# Fitting an antibody to the GIY-YIG domain of UvrC

This site mixes aromatic and aliphatic side chains with charged ones. A binder has to cover the greasy surface closely, yet any charge it shields from water needs a new polar partner. The target is the GIY-YIG domain of UvrABC system protein C from Salinispora tropica, and the binder is an antibody Fv. Every structure, gain, loss and tie described here is computed rather than measured.

Target sequence: ESPGVYRFRDGTGRVIYVGKARNLRNRLNSYFADPVNLHQRTRQMVFTAESVDWISVATEVEALQQEFTEIKQYDPRFNV

Starting Fv: VH: EVTLKESGPALVKPTQTLTLTCTFSGFSISTPDFRAGWIRQPPGKALEWLANINYDDNKHYNPSLKNRLTISKDTSKNQVVLTMTNMDPVDTATYYCARIEPFFLWVWGQGTMVTVSS VL: DIQMTQSPSSLSASVGDRVTITCLASEDIIIGLAWYQQKPGKAPKLLIYAFKNLKSGVPSRFSGSGSGTDYTLTISSLQPEDFATYYCQQSTGFRWTFGGGTKVEIK

This is the structural model for those sequences.
């Protein structure tokens, strides 16, 4: 699809992970393509998440900048 | 292998409260990768989502039924429980529980038919 | 709430035919679309998750595609065991909805 930033949220709506993608649809699909083989940390994040939302941006550079800002803003549990 | 089995009354009178249980075998519901839901299907009609429960006890309900539904878990019995108040003949349906892998109904129980009549 | 409009409500086709079933979402969904198969008297089974991924054990004649609001389940060469009702389902947010179902009958 397009470059952008995505957010996984827990059941209370709190942002628990922020990521960026060159193609939002392809990146989000990678979390669900083989759910039984997810690494433990990623699987825990995905099973804590109860919704996902996203913002499309014009360029990969903008996606990187937005991701950095949102990680700083939300301090999400599953971002290192 | 994970299996799910619904149990509860086959017949309920109008205005009564329905309680259904879903027993998990081969999987502990106290793990941080537990998520389950309930779905119903009136005879000859489409599937209708009712409720979800997550390992951290977050819950979500079909808004058209929200005031009538309660979902909970009993980790000591490895069960998920659905309670539905003020039953009406239109609530006659097969009720399914399902294990959710993260956002998809991965494994379904066989279903239990509940008839609501006088 | 995101409403799912599934079409057709029923169809008849011959063994070997290509069958296409569509779901239209009332809002954009990016990944949270699944397809289920239900045979008479049985519980539904998951066929396709995250709009295009086949669950293990599902024959390769089944495929999923789509984007935005338009999603499609395709059976490339219909077999007698594919006689069933098919449902799409969205799970993008906290509230989940199913399509109305498509009954596939073999001529």

Binder residues are marked HC (heavy chain) or LC (light chain), and unmarked residues belong to the target. Numbering runs sequentially along each chain. Each design is built on the best so far, the incumbent, and compared with it.

## 1. HC I100L

The predicted effect of HC I100L is that binding gets neither stronger nor weaker. Isoleucine and leucine both only graze F47 from this CDR-H3 position, so moving a methyl branch probably matters little. The starting design remains the incumbent.

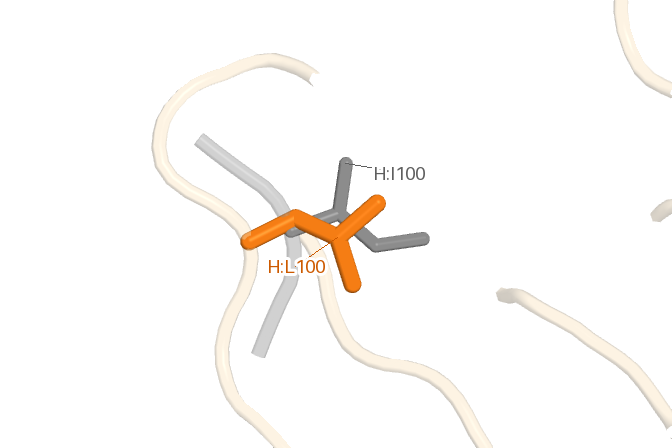
HC I100L, with the old side chain gray and the new one orange; target residues, blue in other close-ups, are too distant to appear. Here and below, any dashes link polar atoms that lie close in one sampled model; the text follows the consensus of the predictions, so the two can differ.

## 2. HC N58Y

HC N58Y appears inconsequential for modelled binding. The CDR-H2 asparagine rests against G11 in a target loop, and tyrosine reaches E50 as well. Meanwhile HC F103 leaves A49 and E50, which may offset the gain. The change is not kept.

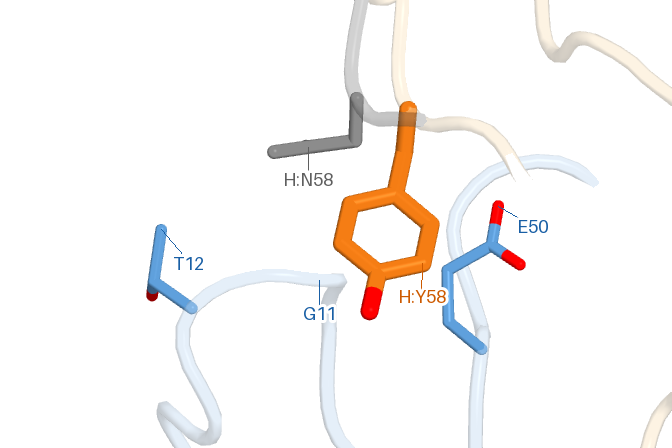
HC N58Y beside target G11, T12 and E50.

## 3. HC D33G, LC I30Y and LC I31V

The short version for HC D33G with LC I30Y and LC I31V: better predicted binding. In CDR-H1, glycine gives up a salt bridge to R43 and most contact with F47. In CDR-L1, tyrosine keeps L24, L28 and W54 but loses R25, while valine covers L28, N29 and F32 as isoleucine did.

Nearby, HC R35 trades hydrogen bonds to the target backbone for a salt bridge with E50. No change can be credited separately, and all three enter the new incumbent.

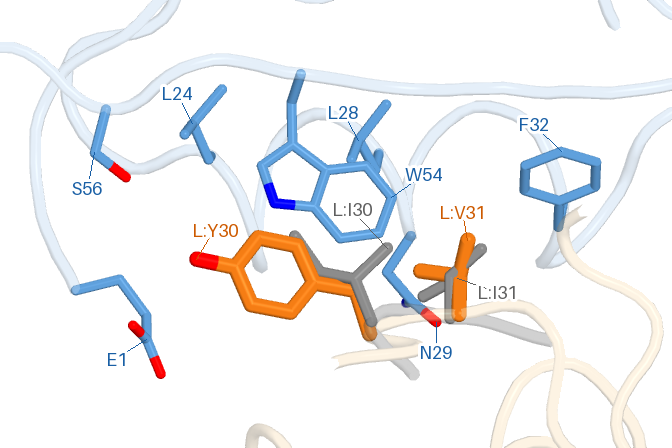
LC I30Y and LC I31V among target L24, L28, N29, F32 and W54.

## 4. LC G32F

Here LC G32F is evaluated, and the result is predicted to bind more tightly than the incumbent. Glycine has no lasting target contact, whereas phenylalanine lies against target F32 and V52. The ring plausibly buries hydrophobic surface between a helix and a strand. This design becomes the incumbent.

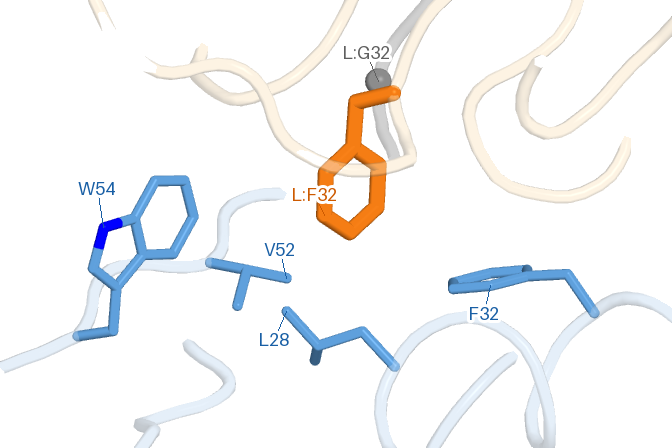
LC G32F with target L28, F32, V52 and W54.

## 5. HC S30G and HC P102G

The complex bearing HC S30G and HC P102G is expected to be far looser than the incumbent's. HC position 30 has no stable contact before or after. The CDR-H3 proline, however, sits on V46 and F47, and glycine loses both. Lost packing and a floppier loop are likely causes, though neither change is tested alone.

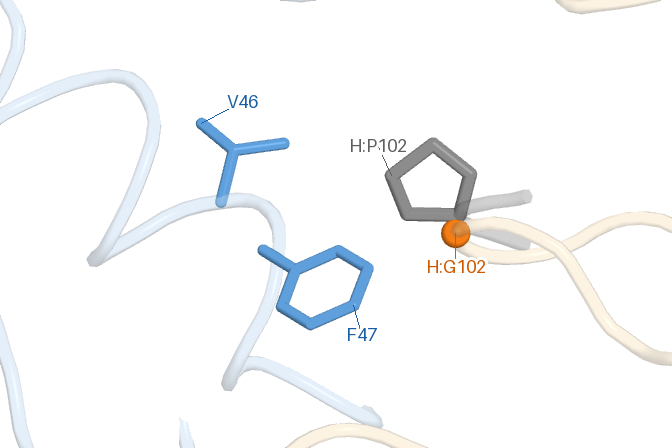
HC P102G opposite target V46 and F47.

## 6. LC V31W and LC F51Q

Carrying LC V31W and LC F51Q, the Fv is predicted to bind far worse than the incumbent. The valine fits against L28, N29 and F32, and the phenylalanine against R25. The variant cannot be placed reliably on the target, so its contacts are unknown. Tryptophan may be too large to sit against this helix.

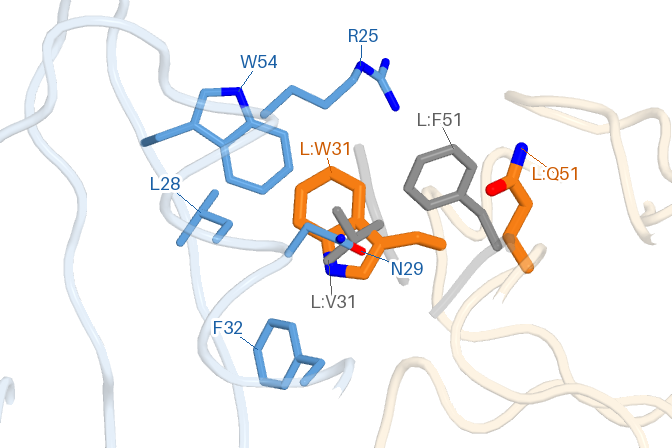
LC V31W and LC F51Q with target R25, L28, N29, F32 and W54.

## 7. HC R35K, LC A50Q and LC F94Y

The expected effect of HC R35K, LC A50Q and LC F94Y is that binding gets weaker. Lysine preserves the E50 salt bridge, and glutamine adds N29 to alanine's contact with F32. Tyrosine hydrogen-bonds to the backbone of D10 and G13, where phenylalanine simply packed. The contacts offer no clear explanation, although the new polar groups may cost more to desolvate than they repay.

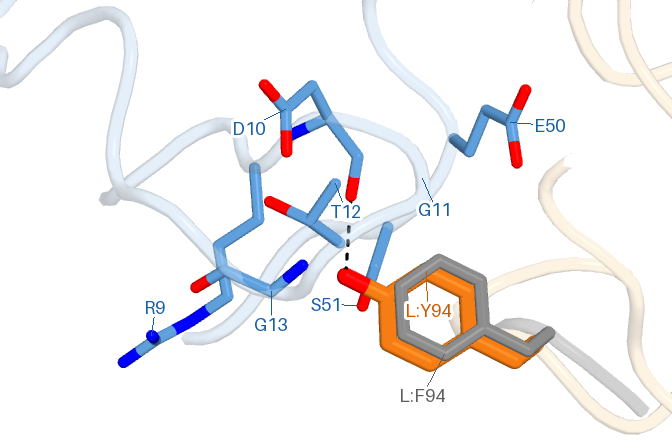
LC F94Y near target D10, G11, G13, E50 and S51.

## 8. HC R35N and HC N58E

The pairing of HC R35N and HC N58E appears highly detrimental to predicted binding. No dependable model of the complex emerges. The changes remove the positive partner of E50 and put an acid at a position that touched nearby G11, so charge repulsion is a reasonable suspicion.

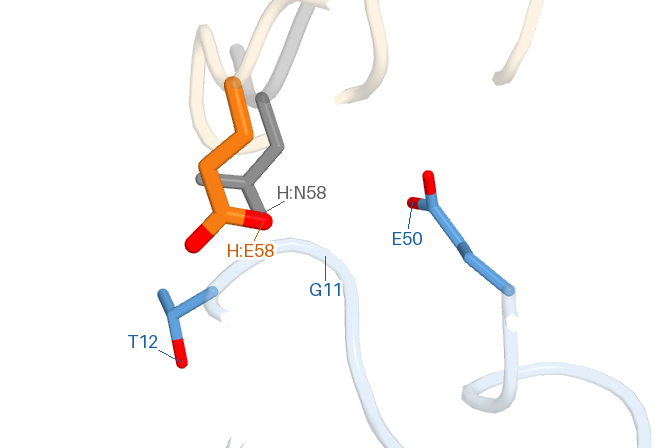
HC N58E with target G11, T12 and E50.

## 9. HC R35K, HC Y55W and HC D56K

The short version for HC R35K, HC Y55W and HC D56K: no change in predicted binding. HC K35 still touches E50 but exchanges the salt bridge for hydrogen bonds to the backbone of F47 and A49, perhaps an even trade. HC W55, like the tyrosine, finds no steady partner, and HC K56 approaches the like-charged R77. The incumbent stays.

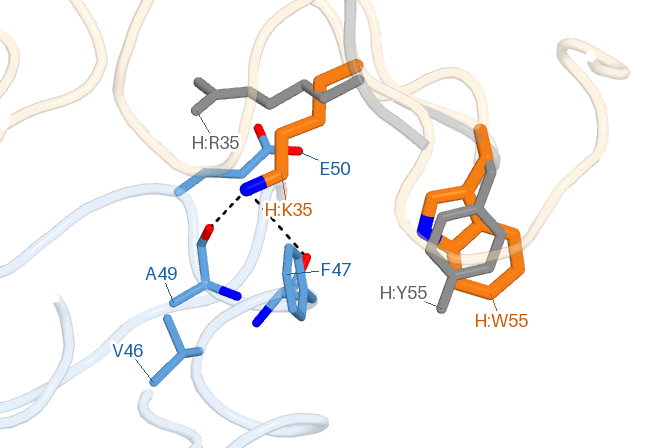
HC R35K and HC Y55W with target V46, F47, A49 and E50.

## 10. LC T92Q

Next comes LC T92Q, and the result is modelled as binding about as tightly as the incumbent. This CDR-L3 threonine forms a main-chain hydrogen bond with V52. Glutamine also bonds to that backbone and leans on W54, but LC D28 loses its own W54 contact. Packing seems merely redistributed, and the change is left behind.

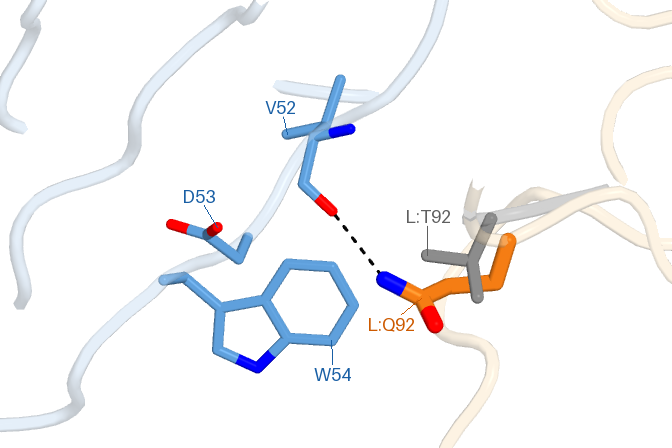
LC T92Q alongside target V52, D53 and W54.

## 11. HC R35K, HC Y55W and LC F51Y

The complex bearing HC R35K, HC Y55W and LC F51Y is predicted to be about as tight as the incumbent's. Lysine touches E50 without the salt bridge, tryptophan now reaches T48, and tyrosine lies against R25 as phenylalanine did. Either ring seems to suit that arginine. Nothing is carried forward.

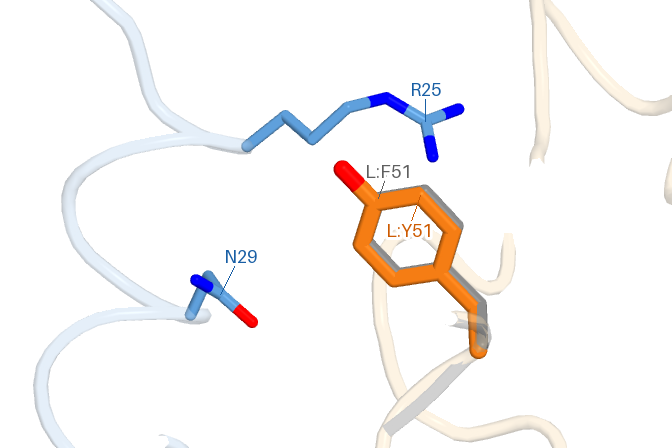
LC F51Y near target R25 and N29.

## 12. HC R35K, LC F51Y and LC T92Q

Carrying HC R35K, LC F51Y and LC T92Q, the Fv is expected to bind like the incumbent, which stays. Each replacement keeps its predecessor's role: lysine pairs with E50, tyrosine covers R25, and glutamine bonds to the V52 backbone while also touching W54. Combining these tolerated changes brings no evident gain.

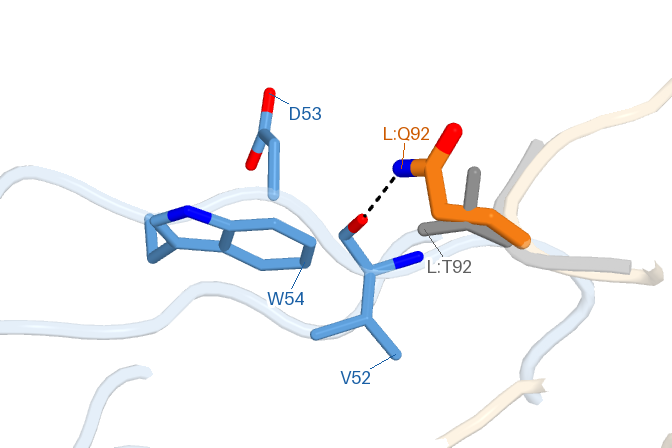
LC T92Q in this combination, with target V52, D53 and W54.

## 13. HC G33M and LC K52D

The computed effect of HC G33M and LC K52D is that binding gets much weaker. Methionine settles on F47, which glycine hardly reached, but HC R35 loses E50 and HC D56 ends up near that like charge. LC position 52 only brushes N29 either way. Added bulk may upset the polar network around E50, although the charge reversal could also contribute.

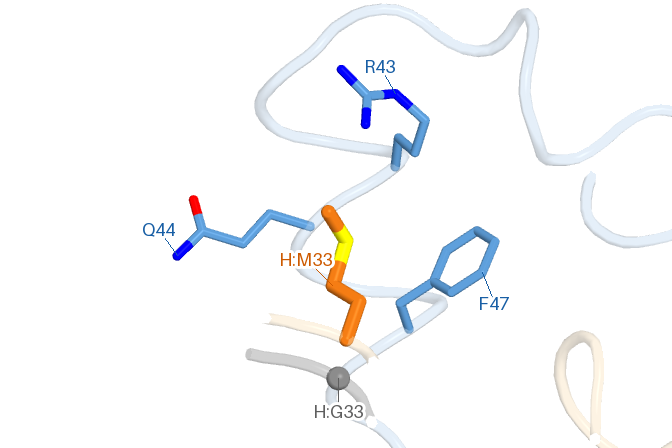
HC G33M with target R43, Q44 and F47.

## 14. LC V31W

LC V31W alone appears severely detrimental to modelled binding. Valine's fit against L28, N29 and F32 gives way to a complex too uncertain to interpret. Tryptophan is thus enough to produce a loss like that in design 6, plausibly through crowding. The separate effect of LC F51Q remains unknown.

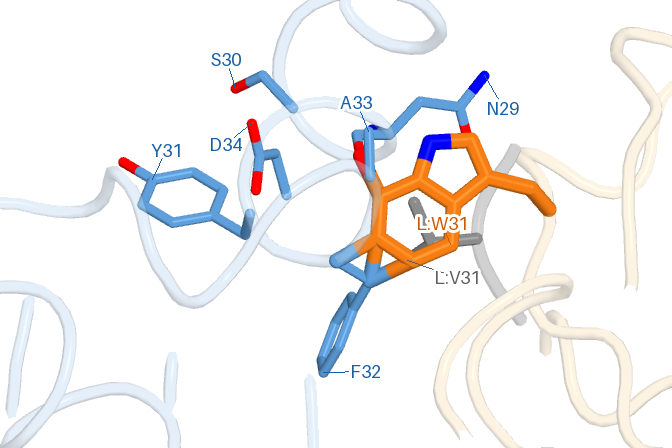
LC V31W, with the old binder overlaid on the new pose, near target N29, Y31, F32 and A33.

## 15. LC V31Y and LC G93N

The short version for LC V31Y with LC G93N: far worse predicted binding. Again the Fv has no trustworthy placement. Another large ring in valine's place fits the crowding explanation. However, asparagine also adds bulk where glycine skimmed E50 and S51, so it may share responsibility.

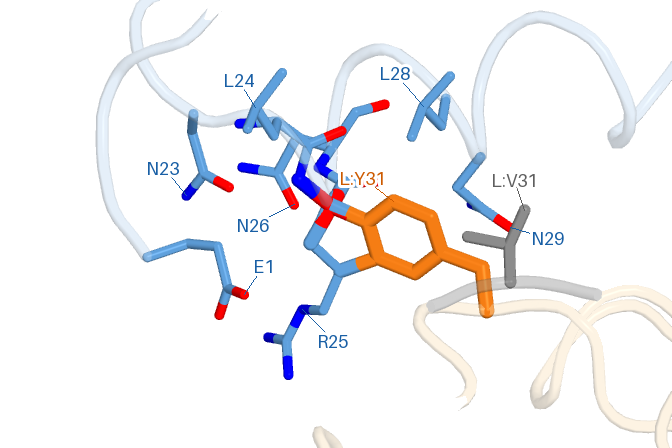
LC V31Y with target L24, R25, L28 and N29.

## 16. HC F103L and LC Y30L

Now HC F103L and LC Y30L are evaluated, and the result is a tighter predicted binder than the incumbent. HC L103 keeps F32 and E50 but lets go of A49, S51 and V52. LC L30 retains L28, W54 and the backbone hydrogen bond to R25, and now rests on R25 instead of L24.

Elsewhere, HC P102 gains target F32 and P35, and LC F32 gains L28. The smaller side chains may let their neighbours seat better. Both changes pass into the new incumbent, with their separate contributions unresolved.

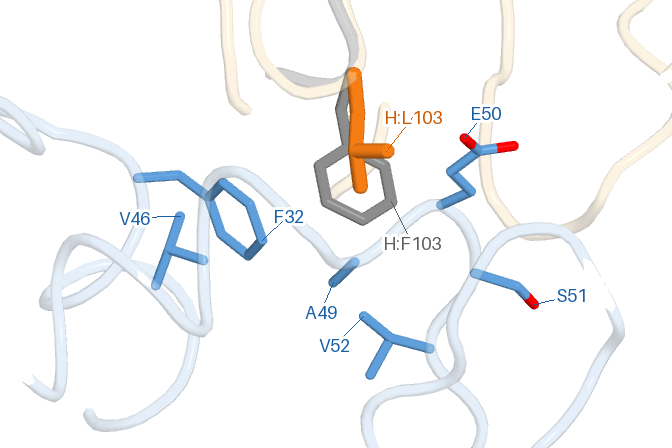
HC F103L among target F32, V46, A49, E50, S51 and V52.

## 17. HC R35H, LC F51Q and LC F94K

The complex bearing HC R35H, LC F51Q and LC F94K is computed to be much looser than the incumbent's. Histidine reduces the E50 salt bridge to a hydrogen bond, and glutamine replaces ring packing on R25 with a hydrogen bond. Lysine abandons the surface that LC F94 covered across G11, G13, E50 and S51. Any of these losses could matter.

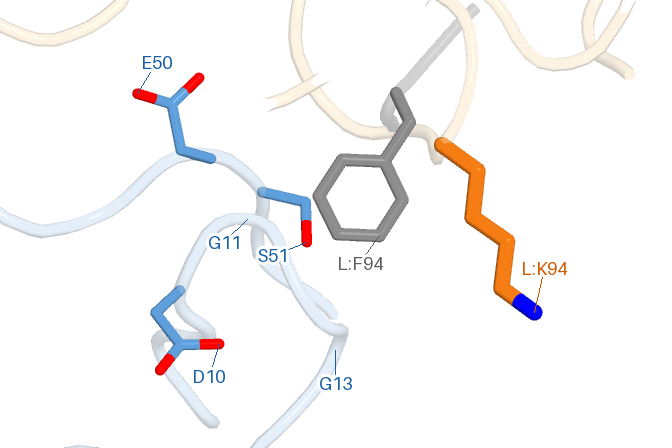
LC F94K with target D10, G11, G13, E50 and S51.

## 18. LC I29V, LC V31I and LC T92N

Carrying LC I29V, LC V31I and LC T92N, the Fv is predicted to bind like the incumbent. LC position 29 stays at the fringe of W54, isoleucine adds F32 to valine's R25 and L28, and asparagine shifts contact from W54 to V52, bonding to its backbone. These modest swaps seem to fit the available space, but none is kept.

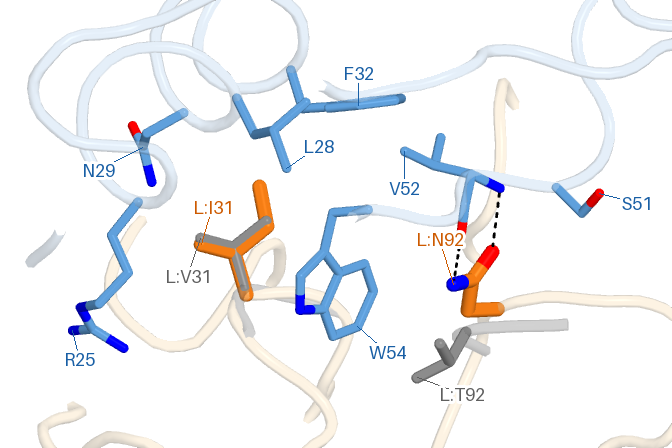
LC V31I and LC T92N with target R25, L28, F32, V52 and W54.

## 19. HC L103D, LC V31S and LC Y49M

The predicted effect of HC L103D, LC V31S and LC Y49M is that binding gets far weaker. With no reliable pose, we can reason only from the old contacts. Aspartate puts a negative charge where leucine met F32 and E50, serine offers L28 less hydrophobic surface, and methionine lacks the hydroxyl to bond with the A33 backbone.

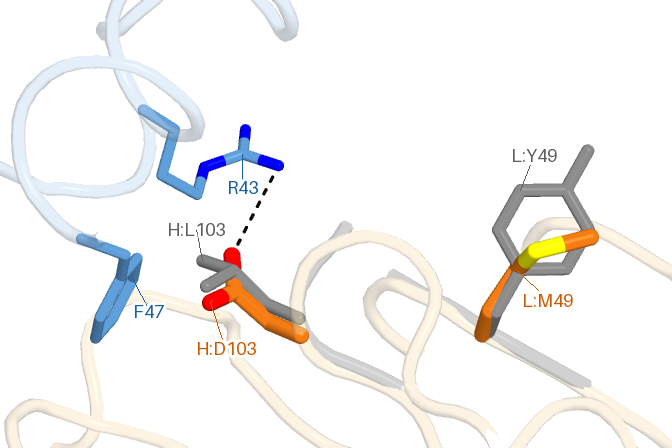
HC L103D and LC Y49M, with the old binder overlaid on the new pose and target R43 and F47 drawn.

## The resulting Fv

Design 16 is the best overall, with a confidently modelled interface and far better predicted binding than the start. It differs from the start by HC D33G, HC F103L, LC I30L, LC I31V and LC G32F.

Final Fv: VH: EVTLKESGPALVKPTQTLTLTCTFSGFSISTPGFRAGWIRQPPGKALEWLANINYDDNKHYNPSLKNRLTISKDTSKNQVVLTMTNMDPVDTATYYCARIEPLFLWVWGQGTMVTVSS VL: DIQMTQSPSSLSASVGDRVTITCLASEDILVFLAWYQQKPGKAPKLLIYAFKNLKSGVPSRFSGSGSGTDYTLTISSLQPEDFATYYCQQSTGFRWTFGGGTKVEIK

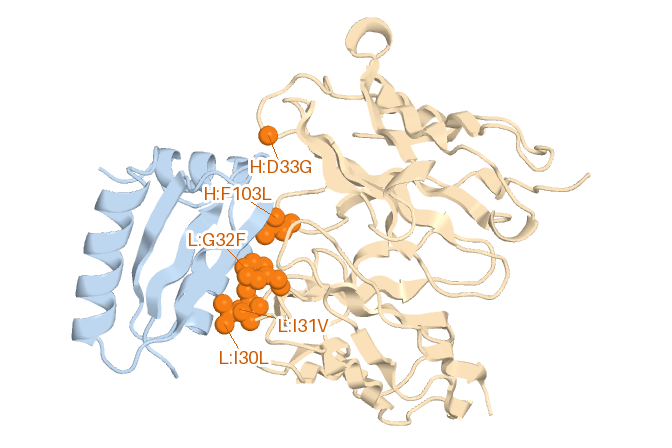
The whole final complex, with the target pale blue, the binder pale orange and side chains that differ from the start as orange spheres.

## What this target wants

The predictions favor well-sized hydrophobic cover for target L28, F32, V52 and W54. That means leucine at LC 30, valine or isoleucine at LC 31, and phenylalanine at LC 32, the only gain shown by a lone change. In CDR-H3, proline at HC 102 extends the cover to V46 and F47, and leucine is large enough at HC 103.

Around this core, the favored designs place arginine or lysine at HC 35 beside E50, phenylalanine or tyrosine at LC 51 against R25, and phenylalanine at LC 94 over the G11 loop. They also keep glycine at HC 33 and tyrosine at LC 49. These preferences come from combined changes and are less certain.

The models argue against large rings at LC 31 and, more tentatively, against acids near E50, removal of the CDR-H3 proline, and polar replacements for well-seated hydrophobic side chains.